Student: How does an antibody grip a surface rich in methionine, whose flexible, greasy side chains offer little hydrogen bonding, while also satisfying the polar groups among them? That is the problem at this site on the EIIB component of a PTS system.

The target sequence is: MKKILLCCAAGMSTSMVVQRMEKAAKEKNIAVEIDAVGLEEFSEQISGCDCCLLGPQIKYKLADFAPLAGKLNKPIAVINMMDYGMMNGEKILAEAISMIENARIAQ

The starting Fv is: VH: QVQLVQSGAEVKKPGASVKVSCKAFGYNFLDSFIHWVRQAPGQGLEWVGWILPDLGSTRYAQKFQGRVTMTRDTSISTAYMELSRLRSDDTAVYYCARQNLFGGGILDSWGQGTMVTVSS VL: DIQMTQSPSSVSASVGDRVTIACQASQYIDDFLNWYQQRPGKAPQLLIYKATSLESGVPSRFSGSGSGTDFTLTINSLQPEDFATYYCQQGDDGVWTFGGGTKLEIK

Predicted complex (target, then binder):
């Protein structure tokens, strides 16, 4: 089970991205849990997840969040603006899985 | 308040080019896509393509590939669509429309339309 | 590309009537289907998003239903201002596709 924290401003795009990621995971038989949260929940939630993706509307938070994620050995990245805006859940999921796998290898 | 204001009507001869502008007001121009959608007289809506102003990235409908170019000038929050080698069946109203990056793929604001007439 | 087939292409109705418009996608699109209203001489306006959700300010006599490939727009108790053309739309895989439109005329 891979646990993905998606930290975004709430909105229709976020829910549709999550739906598309979950659909892609089901089609590929990948066990994932995706939690979409706001800025306020990041600090409480990141320790229970394998990686964090930031919505592009809060990309300015990467500098603030990356040190905390780094102390916990949790990879963090901003979702590609194109993929987010087009709700390309397959590509976004693939990036998250790659981040998790790369972080496990580096350990 | 979001508003898209387009350039005025154009009359062109076959073989010419046309460039339509779309100036954005009331939001951050870099946080959305601008789509171009045309409508021939008495016909339905036909998607032409989109531009992402932040990156300048574009996607065009296959029908227009090679004849359409979408650009922008971020300093004046303006998107452009240029259609070349015009034919009489390019006669249409050309709309720009905003896809808010965070609005789930909806086209939530539309320009007033620009009539382009191609006649010999 | 995903094709969107609308039916009927036109309908004549009277004020107070119930009107139903169908839209069919050539591929499964979940509930990611939007409806637009275009009054004569005007730009289109968003009416319904995500198959069933009314845009702000849209009267409750409008409703949307469906998921997967088959979708319906219903207008209960038709009003004079509802005489317009209606389009369904989807934007999967970065390509936007509209239905052919349904023109609603006064009988």
């Amino acid at each position: 089970m891979k646990k993905i924290l998606l930290c975004c401003a709430a909105g229709m795009s976020t829910s549709m991205v999550v739906q598309r990621m979950e659909k892609a995971a089901k089609e590929k038989n990948i066990a994932v849990e995706i939690d979409a949260v706001g800025l306020e929940e990041f600090s409480e939630q990141i320790s229970g997840c394998d990686c964090c993706l930031l919505g592009p509307q809060i990309k300015y938070k990467l500098a603030d969040f990356a040190p905390l994620a780094g102390k916990l050995n949790k990879p963090i990245a901003v979702i590609n603006m194109m993929d987010y805006g087009m709700m390309n859940g397959e590509k976004i999921l693939a990036e998250a899985i790659s981040m998790i796998e790369n972080a496990r290898i580096a350990q | 308040q979001v508003q898209l204001v387009q350039s005025g009507a154009e009359v062109k001869k076959p073989g010419a080019s046309v460039k339509v502008s779309c100036k954005a007001f009331g939001y951050n121009f870099l946080d959305s896509f601008i789509h171009w959608v045309r409508q021939a007289p008495g016909q339905g809506l036909e998607w032409v393509g989109w531009i992402l102003p932040d990156l300048g990235s574009t996607r065009y409908a296959q029908k227009f590939q090679g004849r359409v170019t979408m650009t922008r000038d971020t300093s004046i929050s303006t998107a452009y669509m240029e259609l070349s080698r015009l034919r009489s069946d390019d006669t249409a109203v050309y709309y720009c429309a905003r896809q808010n990056l965070f609005g789930g793929g909806i086209l939530d604001s539309w320009g007033q339309g620009t009539m382009v007439t191609v006649s010999s | 590309d995903i094709q969107m087939t609308q039916s009927p292409s036109s309908v004549s109705a009277s004020v107070g009537d119930r009107v139903t418009i169908a839209c069919q996608a050539s591929q499964y699109i979940d509930d990611f289907l939007n409806w637009y209203q275009q009054r004569p001489g005007k730009a289109p306006q968003l009416l319904i998003y995500k198959a069933t959700s009314l845009e702000s300010g849209v009267p409750s006599r409008f409703s949307g239903s469906g998921s997967g490939t088959d979708f319906t727009l219903t207008i209960n108790s038709l009003q004079p201002e509802d005489f317009a053309t209606y389009y369904c739309q989807q934007g999967d895989d970065g390509v936007w596709t509209f239905g052919g439109g349904t023109k609603l005329e006064i009988k």

Tutor: It has to match both shape and chemistry. Every structure and binding outcome here is predicted rather than measured. H: and L: mark the binder's heavy and light chains, each numbered sequentially, and target residues have no prefix. Initially, H:F33, H:W50, H:L52 and L:W96 cover the M81, M82 and M86 patch, the CDR-H3 backbone hydrogen-bonds to S13, and the light chain meets M12, M16, Q19 and R20.

Student: What does the first round, L:G91→E, do?

Tutor: It comes out ahead in the prediction and becomes the baseline. This CDR-L3 glycine has no steady contact, whereas glutamate forms a salt bridge with R20 and rests against M87. L:D92 gives up its own bridge to R20 and H:D54 leaves M81, so position 91 may be the better place for the negative charge.

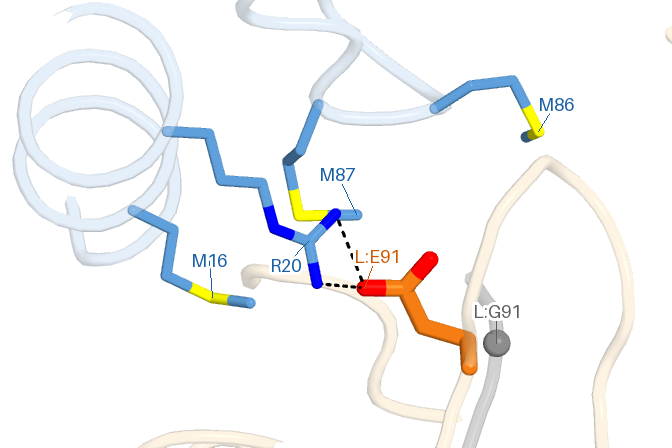
L:G91→E beside M16, R20, M86 and M87, with the old side chain gray, the new one orange and target residues blue. Throughout, dashed lines are the polar contacts of just the one model drawn; a bond that most other predictions lack is treated as absent in the text.

Student: And H:G104→H/H:I106→D/L:W96→Y?

Tutor: Predicted binding is far weaker. The original residues meet S13, M12 and M86 respectively, but the variant cannot be placed reliably. Crowding near S13 and a charge against greasy M12 are both plausible causes.

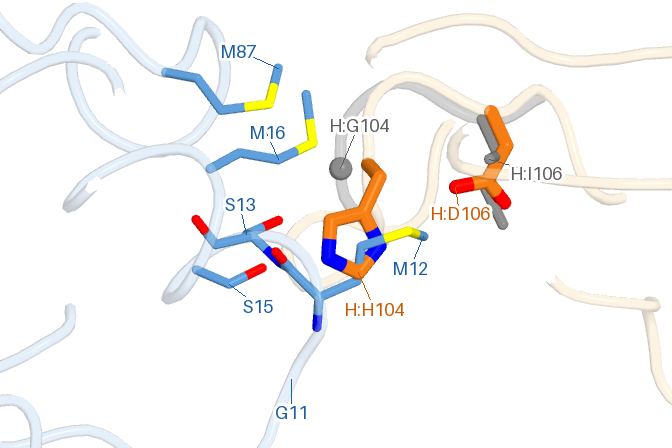
H:G104→H/H:I106→D laid onto the earlier pose, near M12, S13 and M16.

Student: What about H:L30→H/H:W50→I/H:I106→L?

Tutor: It is inferior by the score. Histidine loses a marginal touch on M81, while H:L106 keeps M12 and H:I50 keeps M82 and M86. Despite new contacts elsewhere, H:F33 shifts from M82 and M86 to M81, suggesting that the broad tryptophan helps organize this patch.

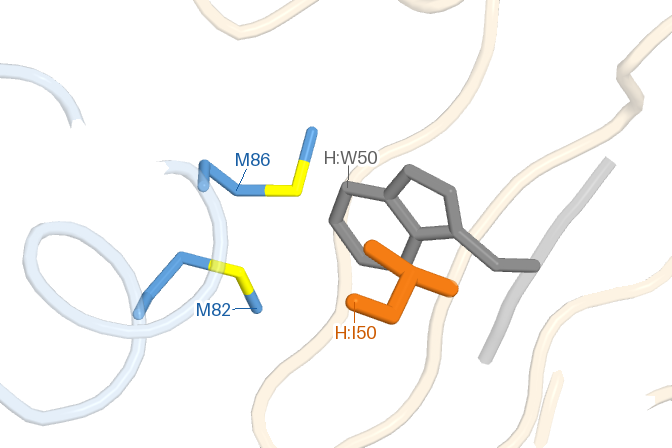
H:W50→I beside M82 and M86.

Student: How does H:S32→K/H:G104→A fare?

Tutor: It falls far behind in the prediction, with no dependable pose. H:S32 has no steady contact to lose, while H:G104 bonds to S13 through its backbone. Even a methyl group may disturb that loop, though the lysine could contribute.

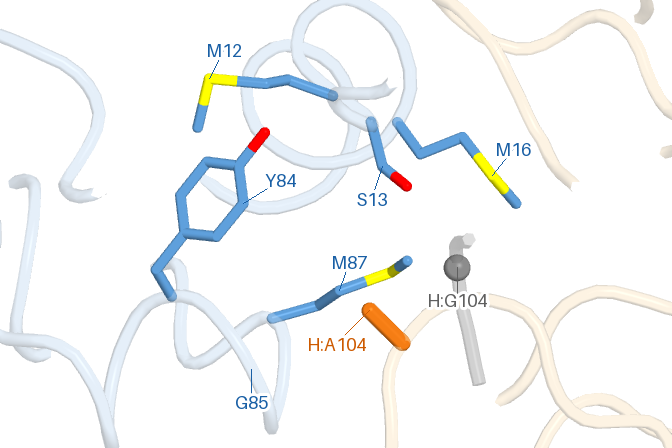
H:G104→A near M12, S13, M16 and M87.

Student: What happens with H:L101→V?

Tutor: Predicted binding is about the same, so the baseline stays. The shorter valine keeps M81 and the backbone bond to S13 but lets go of P56 and Y84. H:F102 picks up P56, which may compensate.

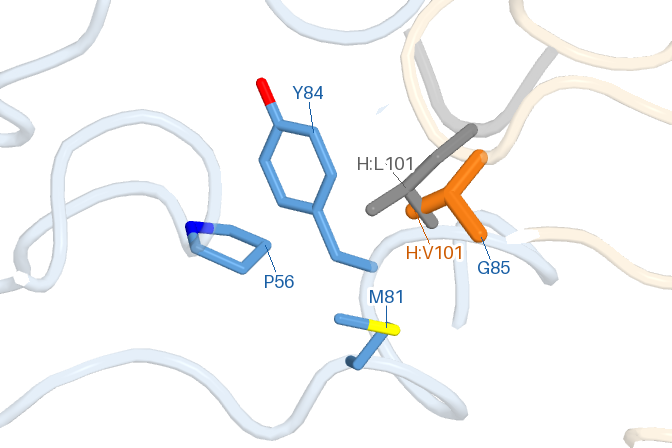
H:L101→V among P56, M81, Y84 and G85.

Student: And H:G105→L/L:E91→N?

Tutor: The pair is roughly level by the score and is not kept. Glycine only grazes M87, whereas leucine lies against M16, M86 and M87. Asparagine, however, gives up the salt bridge to R20. A gain in packing may be cancelling a loss of charge pairing.

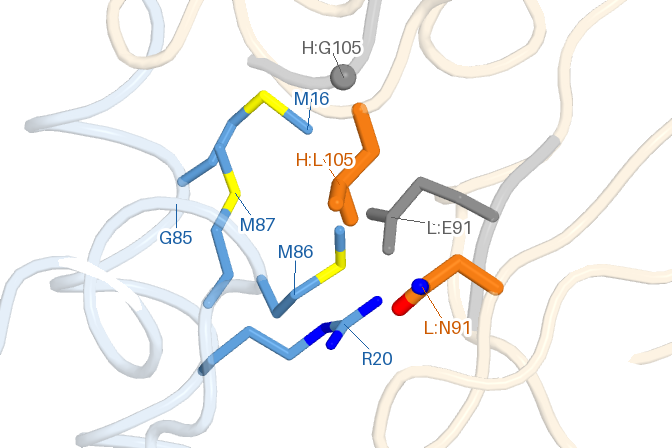
H:G105→L/L:E91→N with M16, R20, M86 and M87.

Student: What comes of H:F102→L/H:G103→I?

Tutor: It is predicted to bind far worse. Both positions still bond to S13, and isoleucine adds contact with M12, but leucine keeps Q57 without Y84, and L:W96 loses M86. These changes do not clearly explain so large a drop.

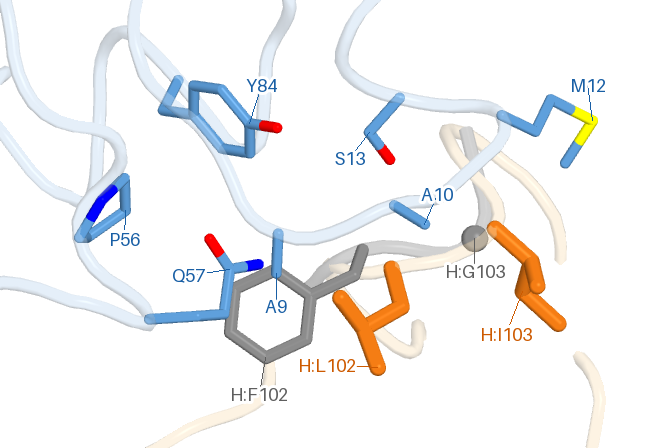
H:F102→L/H:G103→I near M12, S13, Q57 and Y84.

Student: On the light chain, what about L:F32→S/L:Y49→P/L:E91→D?

Tutor: That is far inferior by the score, and its placement is uncertain. It removes the ring covering M16, Q19 and R20 and the ring on M12, and shortens the acid that reaches R20. Any of these could matter, as could proline distorting the framework.

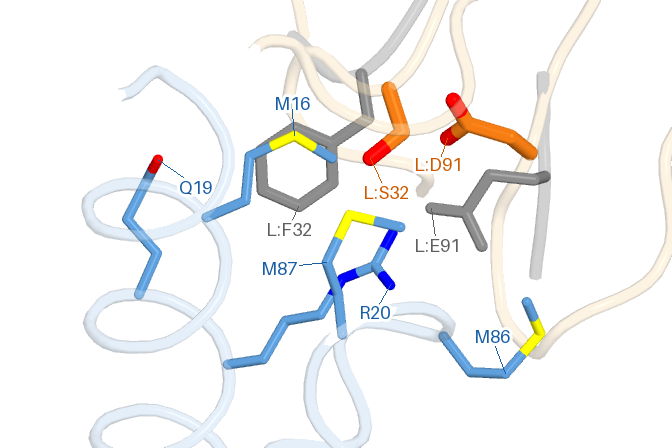
L:F32→S/L:E91→D laid onto the earlier pose, near M16, Q19 and R20.

Student: How about H:G104→L/L:F32→W/L:G94→F?

Tutor: Predicted binding is much weaker, and no trustworthy complex emerges. All three swaps add bulk: at the S13 backbone bond, over M16, Q19 and R20, and where glycine skims M86. Overcrowding is a reasonable guess.

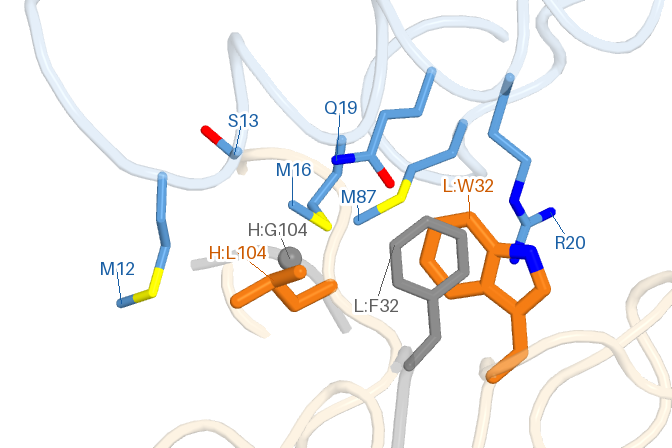
H:G104→L/L:F32→W with S13, M16, Q19 and R20.

Student: What does L:W96→F do?

Tutor: It is predicted to bind more weakly. The smaller ring still meets M86, but H:F33 loses M82 and L:E91 loses M87, although H:D54 regains M81. Tryptophan's size seems to support its neighbours' packing.

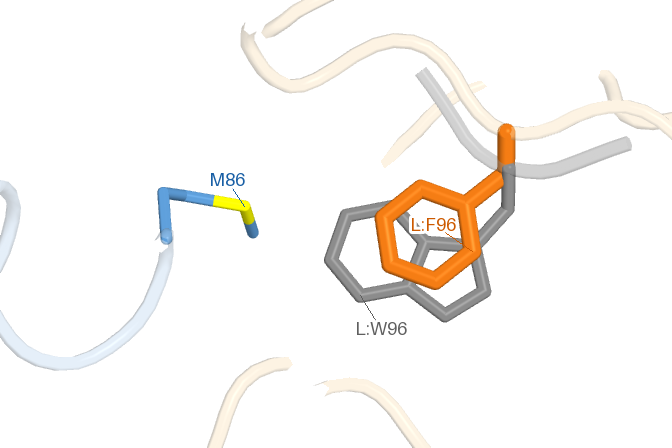
L:W96→F beside M86.

Student: And H:F33→N?

Tutor: This swap comes out far behind in the prediction. Phenylalanine spans M82, G85 and M86, while the asparagine variant finds no convincing pose. A small polar amide is probably a poor substitute for a flat ring against methionines.

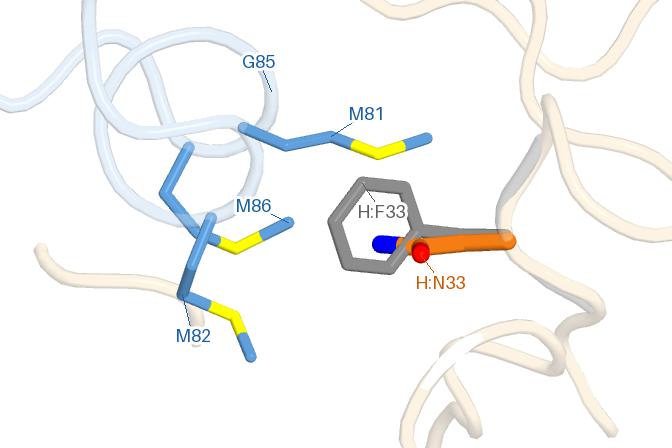
H:F33→N laid onto the earlier pose, near M81, M82, G85 and M86.

Student: Where does H:L52→I/H:G104→S/L:Y49→W land?

Tutor: It is predicted to bind much worse. The old residues engage M81, S13 and M12 respectively, and the new arrangement is too uncertain to read. H:G104 is again a suspect, but it changes in company.

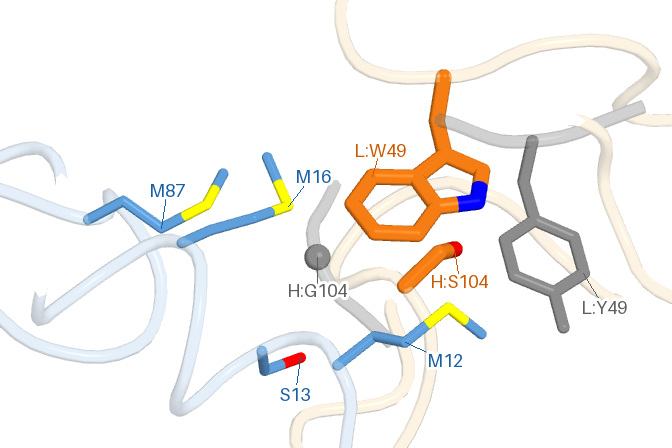
H:G104→S/L:Y49→W near M12, S13, M16 and M87.

Student: What about H:W50→F/H:G104→W?

Tutor: By the score it is far inferior. H:F50 retains M82 and M86, and H:W104 lies against M12 and M16. But the backbone bonds to S13 from heavy positions 101, 103 and 104 disappear, and L:E91 leaves M87. The bulky ring apparently displaces the loop.

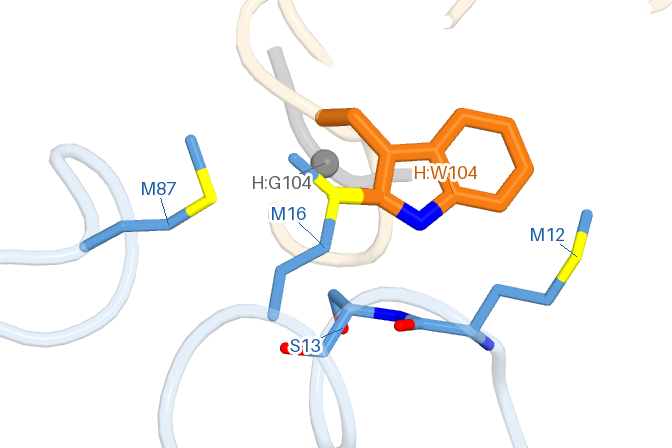
H:G104→W with M12, S13, M16 and M87.

Student: And H:L30→V?

Tutor: The prediction is essentially unchanged, and the baseline stands. Either side chain merely brushes M81, as suits a peripheral position.

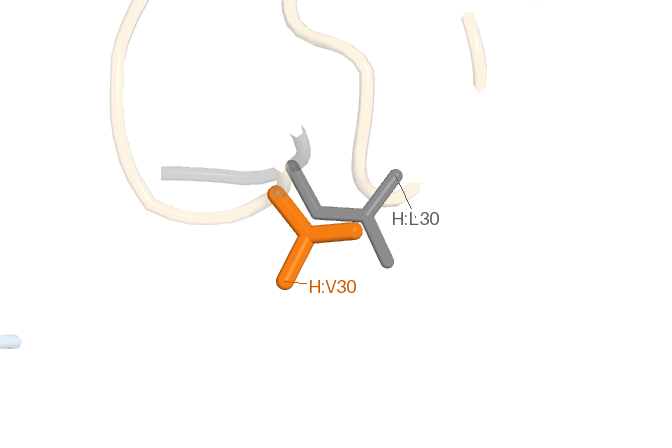
H:L30→V, with no target residue close enough to draw.

Student: What does H:G104→L do alone?

Tutor: Predicted binding is far weaker. Glycine's backbone bond to S13 gives way to a complex with no reliable pose. This isolates the position, and since every variant replacing it fares badly, the loop probably needs glycine's small size or backbone freedom.

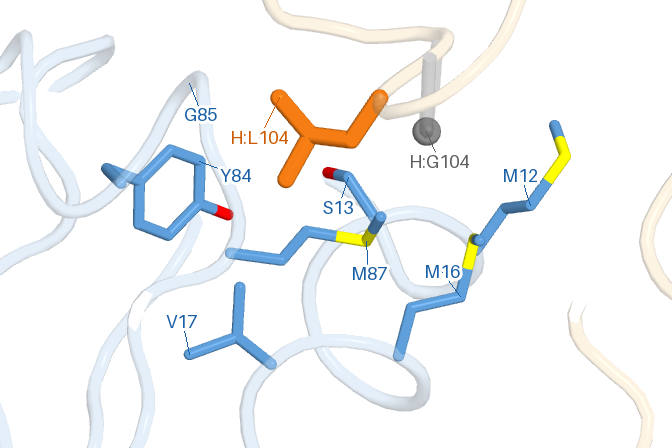
H:G104→L among M12, S13, M16 and M87.

Student: How does H:L52→F/H:S57→N/H:G105→L turn out?

Tutor: It is predicted to bind more tightly and becomes the baseline. H:F52 adds M82 to its M81 contact, H:N57 settles on M82, which serine only skims, and H:L105 reaches M16, M86 and M87. L:D31 gains a hydrogen bond to Q19, although some backbone bonds to S13 go. Fuller methionine coverage, this time with L:E91 retained, may outweigh that loss, but no single swap can take the credit.

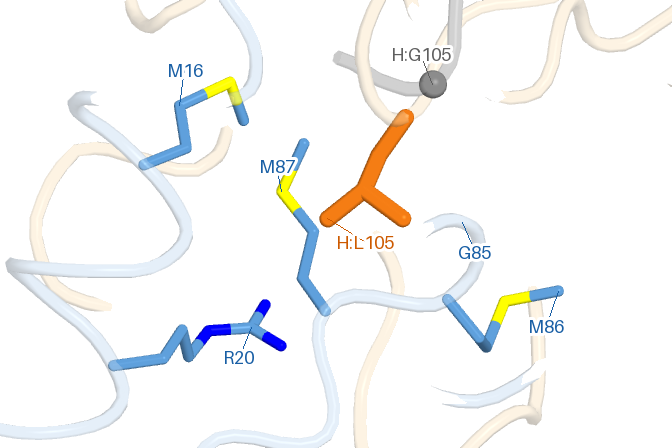
H:G105→L beside M16, R20, M86 and M87.

Student: From there, what about H:N100→D/H:L101→V?

Tutor: It is superior by the score, and both swaps join the baseline. Neither residue at heavy position 100 makes steady contact, and valine meets M81 and G85 just as leucine does. The contacts leave this gain unexplained.

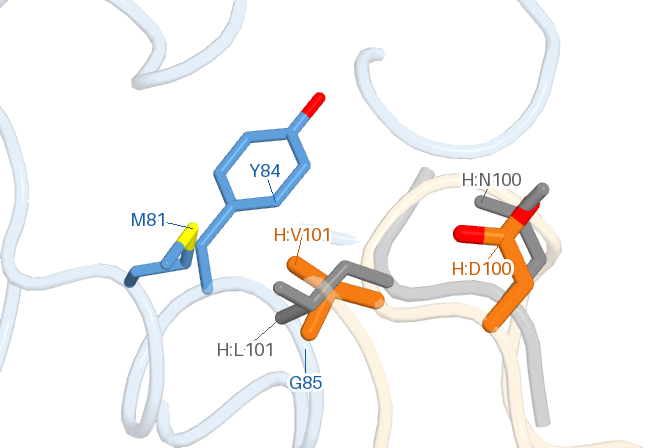
H:N100→D/H:L101→V near M81, Y84 and G85.

Student: And H:F52→L/L:K50→V?

Tutor: It comes out about even in the prediction, so neither swap is kept. H:L52 holds M82 but loses M81, and L:V50 holds M16 but loses M12 and the hydrogen bond to Q19. L:D31 also leaves Q19. New contacts may offset this, as H:D54 meets M81 and L:D30 forms a salt bridge with R20.

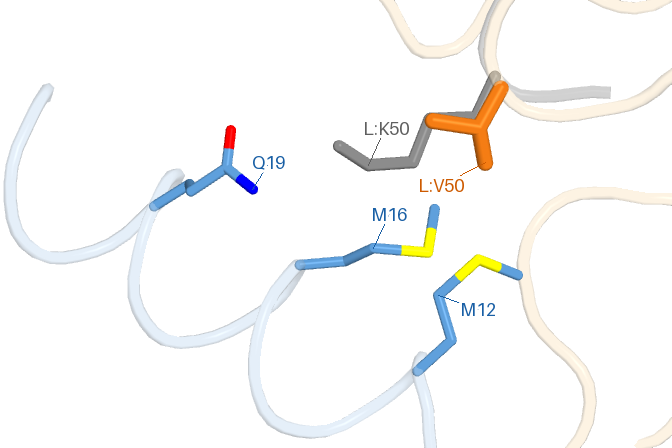
L:K50→V beside M12, M16 and Q19.

Student: Which design is best overall?

Tutor: The one carrying L:G91→E, H:L52→F/H:S57→N/H:G105→L and H:N100→D/H:L101→V. It is predicted to bind far better than the start, with a confidently modelled interface.

Its sequence is: VH: QVQLVQSGAEVKKPGASVKVSCKAFGYNFLDSFIHWVRQAPGQGLEWVGWIFPDLGNTRYAQKFQGRVTMTRDTSISTAYMELSRLRSDDTAVYYCARQDVFGGLILDSWGQGTMVTVSS VL: DIQMTQSPSSVSASVGDRVTIACQASQYIDDFLNWYQQRPGKAPQLLIYKATSLESGVPSRFSGSGSGTDFTLTINSLQPEDFATYYCQQEDDGVWTFGGGTKLEIK

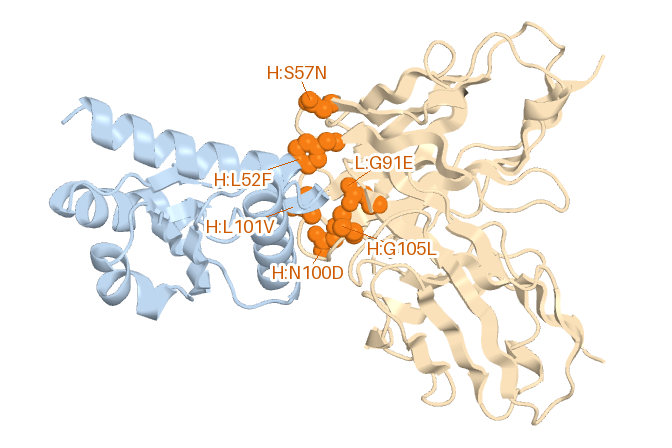
The whole final complex, with the target pale blue, the binder pale orange and side chains that differ from the start as orange spheres.

Student: So what does this target want from a binder?

Tutor: The predictions favor broad hydrophobic cover for its methionines. Around M82 and M86, that means aromatic rings at H:F33 and L:W96, each supported by a single swap, and probably at H:W50. H:F52, H:N57 and H:L105 extend the packing across M81 to M87, though their benefit appears only as a group. L:F32 and L:Y49 cover M16 and M12, but neither is tested alone.

For the polar groups, the predictions favor glutamate at L:E91 opposite R20, and a CDR-H3 that presents its backbone to S13, with H:F102 against P56, Q57 and Y84 and glycine kept at H:G104. Heavy positions 30 and 101 accept leucine or valine, and the hydrogen bonds to Q19 look replaceable. The changes to avoid are adding a side chain at H:G104, replacing H:F102 and H:G103 together with aliphatic residues, and making the central aromatics smaller or polar.